The starting design is a 66-residue, three-helix minibinder that rests mainly through its first and third helices on a DUF1425 domain-containing protein from an unclassified Zixibacteria organism. All structures and binding outcomes here are computed, not measured.

Target: MIFITFILNSACMFTATQVKRTPIELTHPVVYKELSLKPQVGVLKTEDDIVNGLLQAKVILKNMVNWTVNCEVKVKFRDKDGFDLEDPWGWFPLTLESSELKTFTRIAPSPEAVNYTVIIQKASIDR

Starting design: QSLEQRMFEIFANPLDALEDEDEEVVIARLKEEASKFSEEDFEKFFEENKEFFKEFFEEFLERISQ

Here is the predicted structure of the unmutated complex.
């Protein structure tokens, strides 16, 4: 009882301190379908490239914990007006060993893509 | 499954459950699961995983403040 209250109060202190710092600027949004994945799977960087006239998303993911994390990742591309483009690939299963970095790459389905969102969810066995 | 992963799940499962369940039910289950571990286990887990606790509590508090 008191132990859990102590933990919750500690988080409030950390949150207040964090709010006063420079916010992290992300070029592309990252969405976690299950919030518990956020402290486990970090997106360290996104890099954009053009391959044969198509936007390529390069997403660098890190396992932030010391146990194996299984998740699924996809990239949802959007046109200049913010409309989602058809995703022919769906979810890609990804296994990250302790502290492992992996690059996940996706090429846009059409030349209209100018932006994207990285979406991460629990592996199907964990849902 | 390691001790650290099991203790992480004590907090992770409630966070994910808040999407679909009443706060009172979720907190009661969290207390039940947490009671299976000693205060020494939690103190060690907290000290070794300070960044995890920061991220978890930011998300958890945001959820219950809605």

From helix 1, Phe8 lies against the target's Pro39, Gln40 and Trp67, and Asp16 meets its Glu34–Ser36 stretch and Lys122. From helix 3, Phe53, Phe57 and Leu61 cover part of the target's greasy N-terminal helix, while Glu59 pairs with its Lys38. Each variant adds binder mutations to the best design so far, called the baseline, and is compared with it.

Would Q5E/K54R/E62R help or hurt the interaction with the target?

Prediction: Hurt, badly. Gln5 lies on the target's Trp67 and Lys54 on its Phe14, while Glu62 has no regular partner. The variant cannot be placed reliably, so which change matters is unclear.

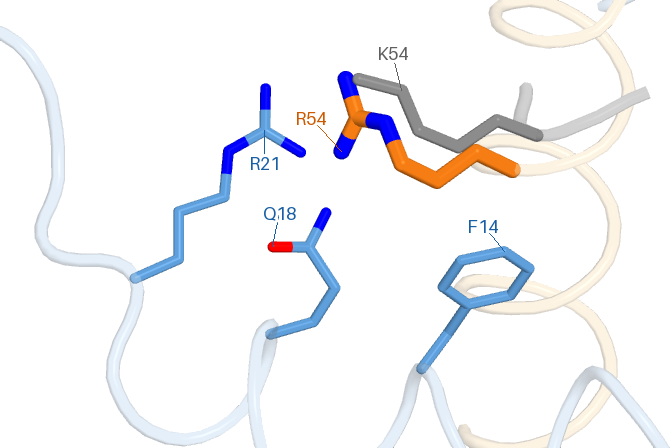
K54R near the target's Phe14, Gln18 and Arg21, with the old side chain gray, the new one orange and target residues blue. In every panel, a dashed line is a polar contact in that particular model; a bond that most other predictions lack is treated as absent in the text.

Could K54L/E55R give the binder a tighter hold?

Prediction: No, a far looser hold, with no dependable pose. Leucine shortens the side chain resting on the target's Phe14, and Arg55 may be repelled by the target's Lys38, which Glu55 grazes.

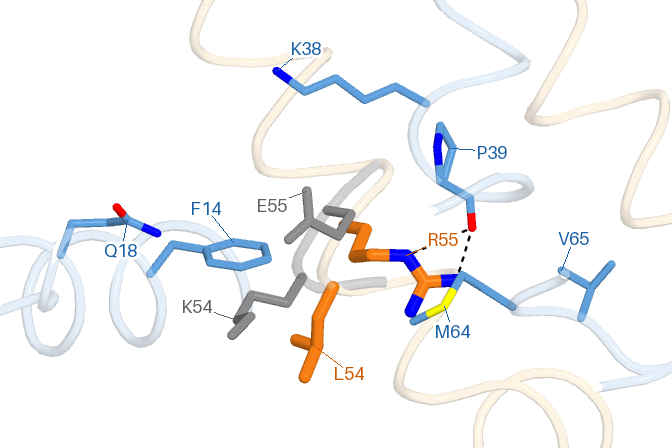
E55R and K54L with the target's Phe14, Lys38 and Pro39.

Would ordering A12T/D16N/K54L give me a better binder?

Prediction: No, a much worse one, of uncertain placement. Ala12 only brushes the target's Ser36, but Asp16 hydrogen-bonds to that serine and the backbone of Leu35 and Ser36, and forms a salt bridge with Lys122. Asparagine lacks the charge for that bridge, though the other mutations may contribute.

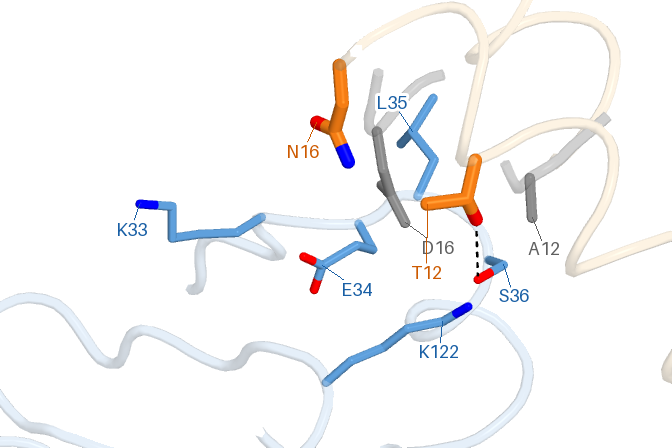
D16N and A12T beside the target's Leu35, Ser36 and Lys122.

Does S35A/F56L/L61E weaken binding?

Prediction: Yes, it does. The binder's Ser35 and Phe56 make no lasting contact, whereas Leu61 sits against the target's Ala11 and Cys12. Without a trustworthy pose, the cause stays open.

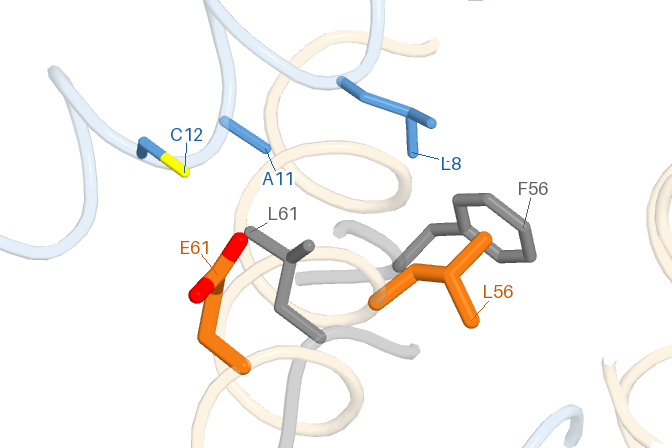
L61E and F56L, overlaid on the baseline pose, with the target's Leu8, Ala11 and Cys12.

If you tried E4A/L61E, what outcome would you anticipate?

Prediction: A steep decline, and no clear pose. Alanine cannot make Glu4's hydrogen bond to the target's Asn66 and offers less surface to its Trp67, but that effect cannot be separated from L61E.

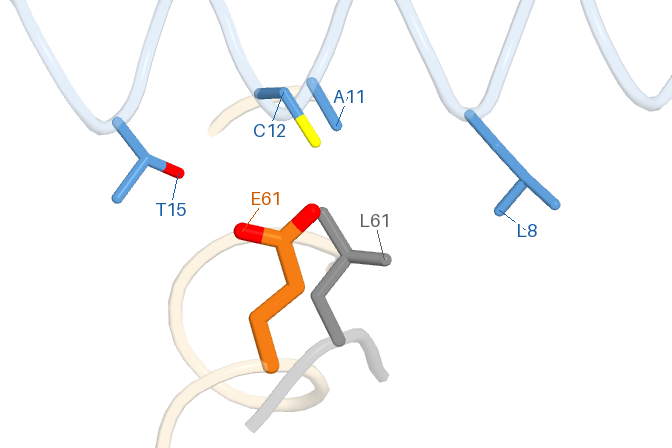
L61E, overlaid on the baseline pose, near the target's Leu8, Ala11, Cys12 and Thr15.

Rate A12N/D16Q/R63M: helps, hurts, or neutral?

Prediction: Hurts severely, leaving the placement uncertain. Position 16 loses its charge again, its neighbor at 12 grows, and Arg63, which lies on the target's Leu35, is replaced too.

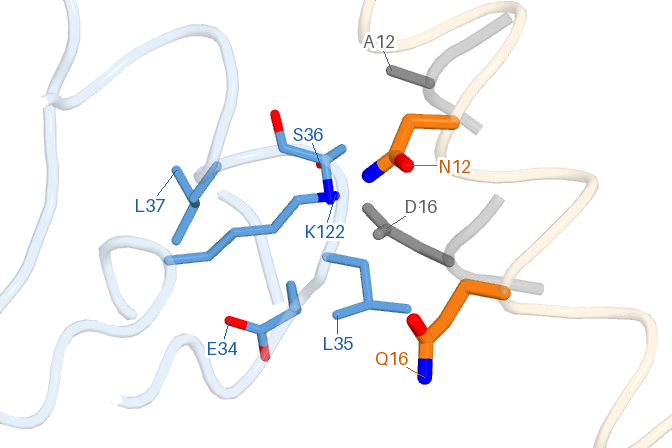
D16Q and A12N, overlaid on the baseline pose, by the target's Leu35, Ser36 and Lys122.

Would D16S help or hurt?

Prediction: Hurt, greatly. This mutation alone is enough to erase a reliable pose. Serine is short and neutral, so it probably cannot hold the target's Leu35–Ser36 backbone and Lys122 together as the aspartate does.

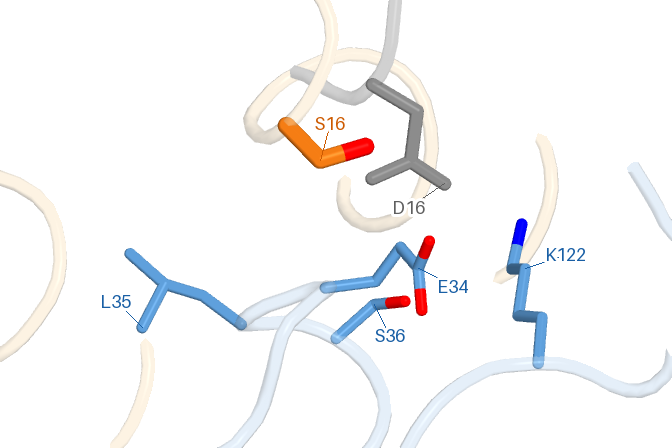
D16S facing the target's Glu34, Leu35, Ser36 and Lys122.

Could A12S/F52E tighten the hold?

Prediction: No, a looser hold, with no convincing pose. Phe52 covers the target's Pro39, a nonpolar ring that probably suits a carboxylate poorly. The small change beside the target's Ser36 may also play a part.

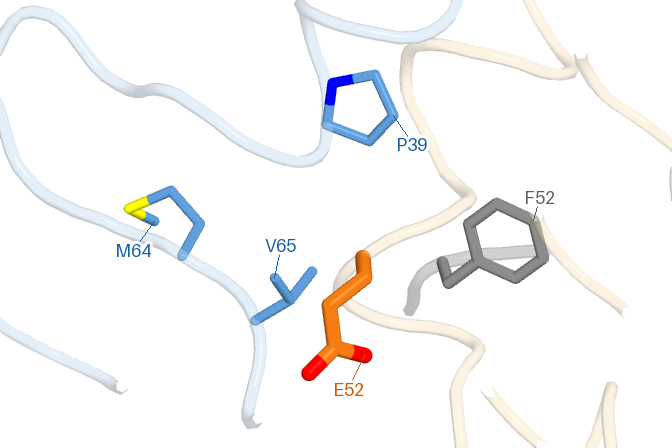
F52E near the target's Pro39, Met64 and Val65.

Would E4D/D16Q be a better binder to order?

Prediction: No, a far worse one, again without a settled pose. Asp4 has less reach toward the target's Asn66, and Gln16 cannot form a salt bridge with its Lys122. Given D16S, losing Asp16 could be explanation enough.

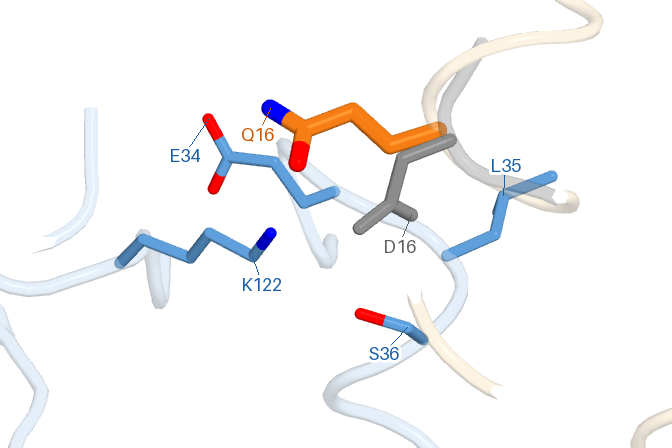
D16Q, overlaid on the baseline pose, with the target's Glu34, Leu35, Ser36 and Lys122.

Does F56L on its own weaken binding?

Prediction: Yes. Leu56 reaches the target's Leu35, where Phe56 had no steady contact, and the binder shifts. Asn13 and Phe52 gain contacts with the target's Ser36, but Glu4 loses its hydrogen bond to Asn66 and Asp16 its bonds to the target backbone. Those losses may outweigh the gains.

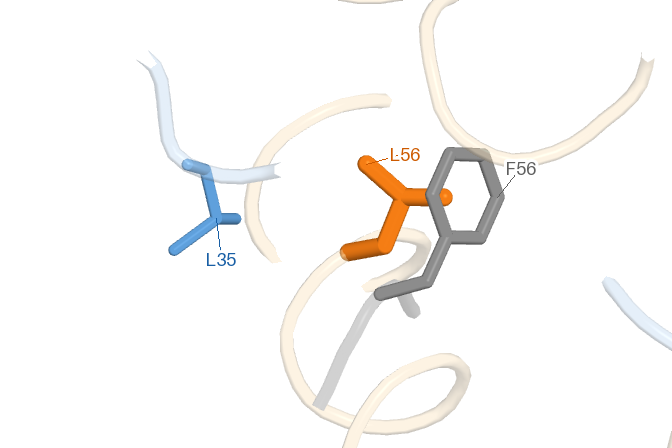
F56L beside the target's Leu35.

What would you anticipate from E4N/F42W/F56L?

Prediction: An improvement, and this becomes the baseline. Asn4 stays on the target's Trp67 without bonding to Asn66, and Trp42 gives up the contact Phe42 had with its Phe3. The binder shifts, and Leu56 now nestles against the target's Leu35, Ser36 and Pro39. Asn13 gains a hydrogen bond to the target's Lys122, Arg63 gains one to its Tyr32 backbone, and Asp16 keeps its network. Since F56L alone did worse, the gain needs one or both companion mutations.

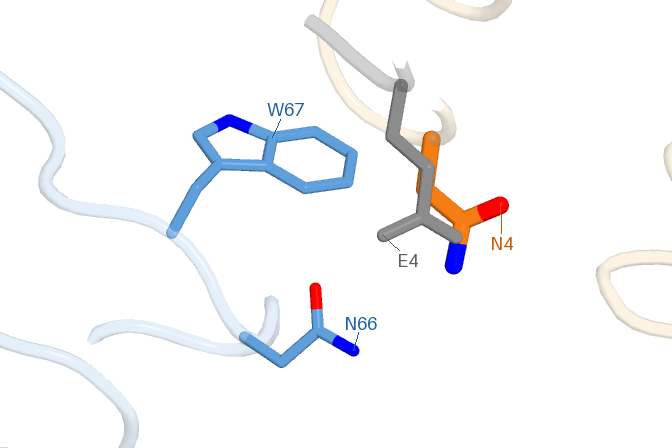
E4N with the target's Asn66 and Trp67.

Rate K31L/E39H/E55D: helps, hurts, or neutral?

Prediction: Hurts. Binder positions 31 and 39 have no regular target contact before or after, and Asp55 touches the target's Pro39 just as Glu55 does. The contacts do not explain the drop.

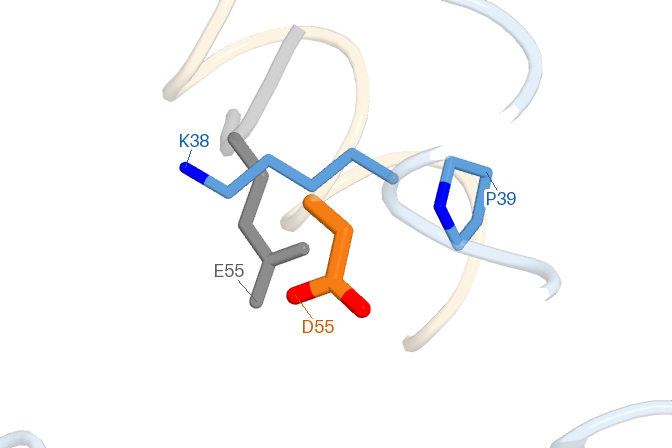
E55D near the target's Lys38 and Pro39.

Would L15A/L30F/E51R help or hurt?

Prediction: Hurt. Ala15 hardly reaches the target's Leu35, which Leu15 covers, and Phe30 only skims its Ile4 and Ile7. Position 51 trades a faint contact with the target's Val19 and Arg21 for one with Met64. The hydrogen bonds from Asn13 and Arg63 also go. Thinner packing and an arginine near Arg21 are both plausible costs.

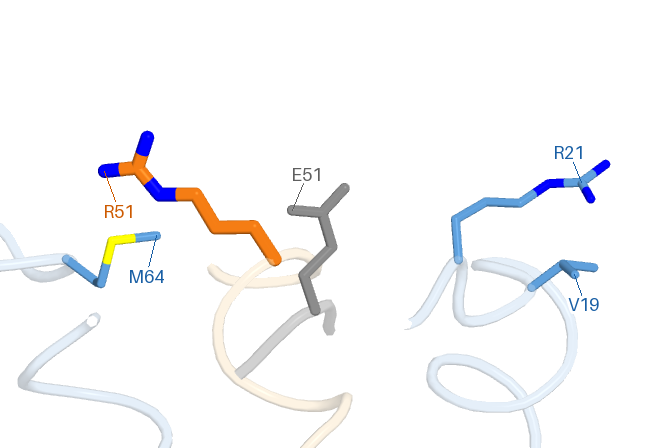
E51R among the target's Val19, Arg21 and Met64.

Could F52L give a tighter hold?

Prediction: Yes, a much tighter hold, and it joins the baseline. Leu52 keeps the phenylalanine's contacts with the target's Pro39 and Val65 and adds Trp67, although the binder's Phe8 leaves Pro39. A compact, branched side chain seems to fit this nonpolar hollow better than a flat ring.

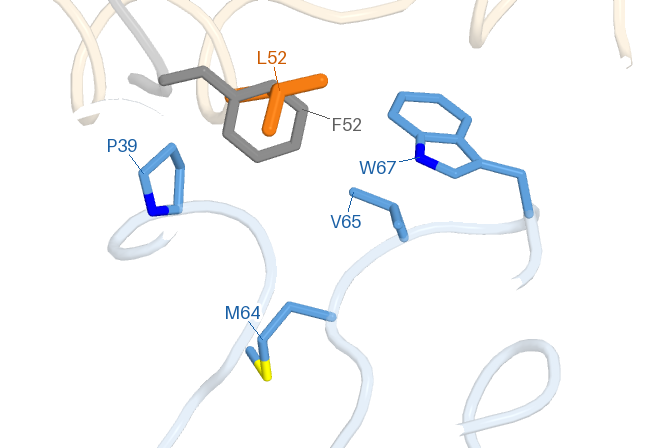
F52L with the target's Pro39, Met64, Val65 and Trp67.

Would ordering Q5L/E59L give me a better binder?

Prediction: No, a much worse one. Leu5 still lies on the target's Trp67. Leu59 touches its Lys38 and Pro39, but loses Glu59's salt bridge to Lys38 and contact with Leu35. Asn13 also lets go of the target's Lys122, Leu56 of Ser36 and Phe60 of Leu35. This pair alone cannot show which mutation is responsible.

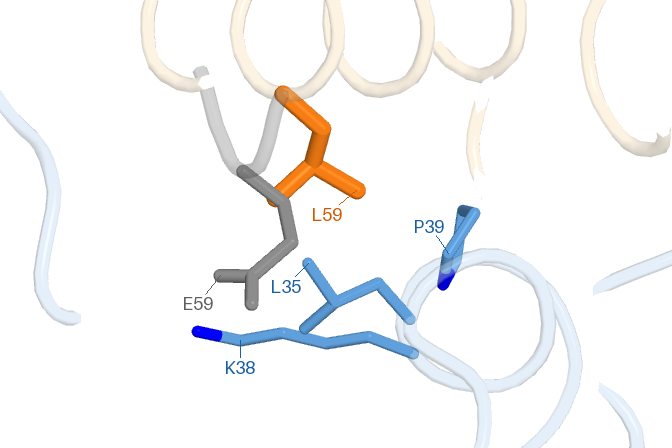
E59L by the target's Leu35, Lys38 and Pro39.

Does L52P/E59L/L61E weaken binding?

Prediction: No, binding looks unaffected. Pro52 keeps the target's Pro39 and Val65 but not Trp67, the Lys38 salt bridge is gone, and Glu61 leaves the target's Thr15 to graze Cys12. New contacts may compensate, with Asn4 bonding to the target's Asn66 and Phe8 returning to Pro39. The salt bridge appears dispensable in this setting.

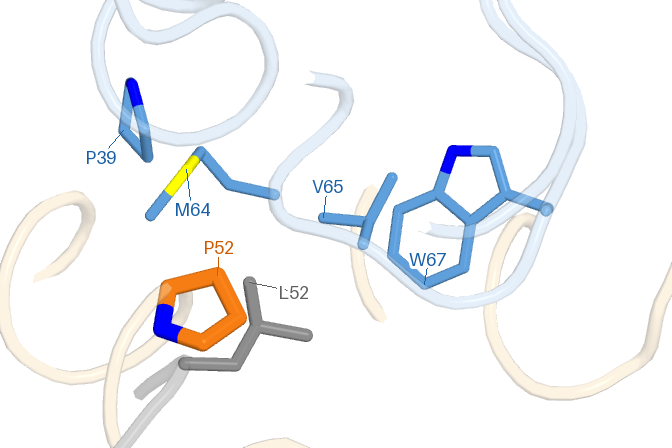
L52P with the target's Pro39, Met64, Val65 and Trp67.

If you tried just L52P/E59L, what would you anticipate?

Prediction: Essentially no change. The contacts at binder positions 52 and 59 match the previous variant's, as do the gains and losses elsewhere. L61E therefore makes little difference in this combination.

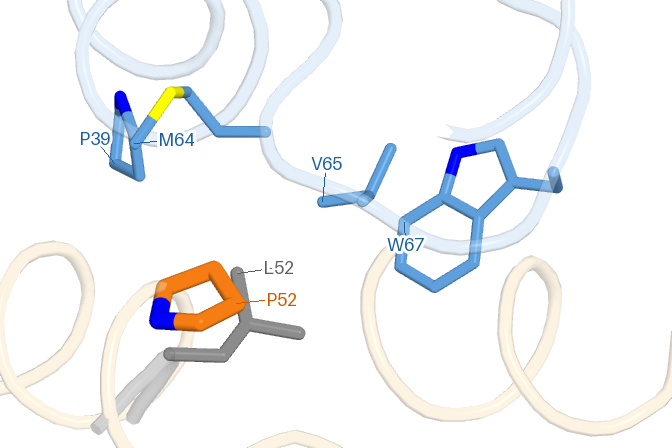
L52P beside the target's Pro39, Val65 and Trp67.

Rate F45Q/L61E: helps, hurts, or neutral?

Prediction: Helps, and both mutations are kept. Position 45 has no steady target contact either way. Leu61 rests on the target's Thr15, whereas Glu61 lies on its Leu8 and Ala11, presumably through the side chain's nonpolar stem. Neither mutation is tested alone, and the contacts leave the gain largely unexplained.

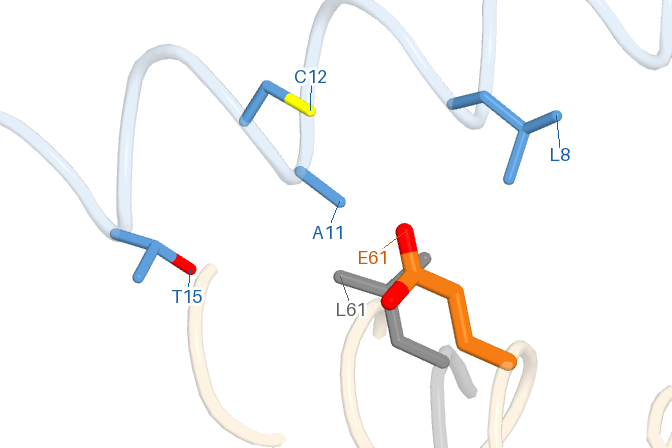
L61E near the target's Leu8, Ala11, Cys12 and Thr15.

That variant, E4N/F42W/F45Q/F52L/F56L/L61E relative to the start, is the best overall. It has a confidently modelled interface and is predicted to bind far better than the starting design.

Final design: QSLNQRMFEIFANPLDALEDEDEEVVIARLKEEASKFSEEDWEKQFEENKELFKELFEEFEERISQ

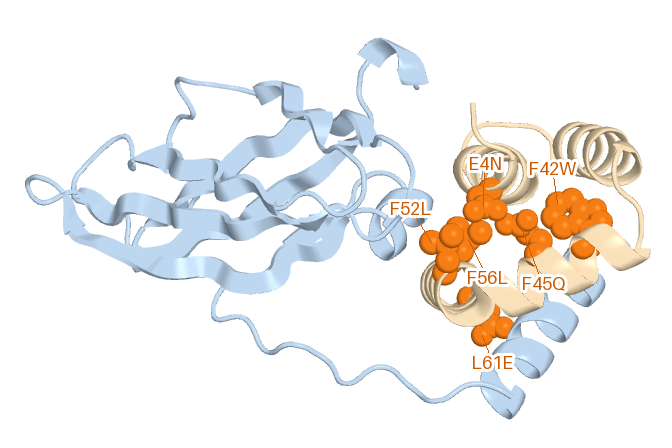
The whole final complex, with the target pale blue, the binder pale orange and side chains that differ from the start as orange spheres.

For this target, the predictions favor a polar anchor amid broad nonpolar packing. The anchor is the binder's Asp16, whose carboxylate engages the target's Leu35–Ser36 backbone and Lys122, supported by Asn13. At binder position 52 they favor leucine, fitted against the target's Pro39, Val65 and Trp67. Leu56 belongs to the best design, but helps only in company, if at all.

In the final model, the binder's Phe11, Leu15, Phe53, Phe57 and Phe60 cover the target's N-terminal helix, and Phe8 lies on its Trp67. Around the edge, Glu51 and Glu55 pair with the target's Arg21, and Glu59 with its Lys38, though none of these positions is tested singly.

Above all, the predictions argue against replacing Asp16. With less certainty, they disfavor glutamate at 52, alanine at 15, changes to Lys54, and arginine at 51 or 55 near the target's positive charges.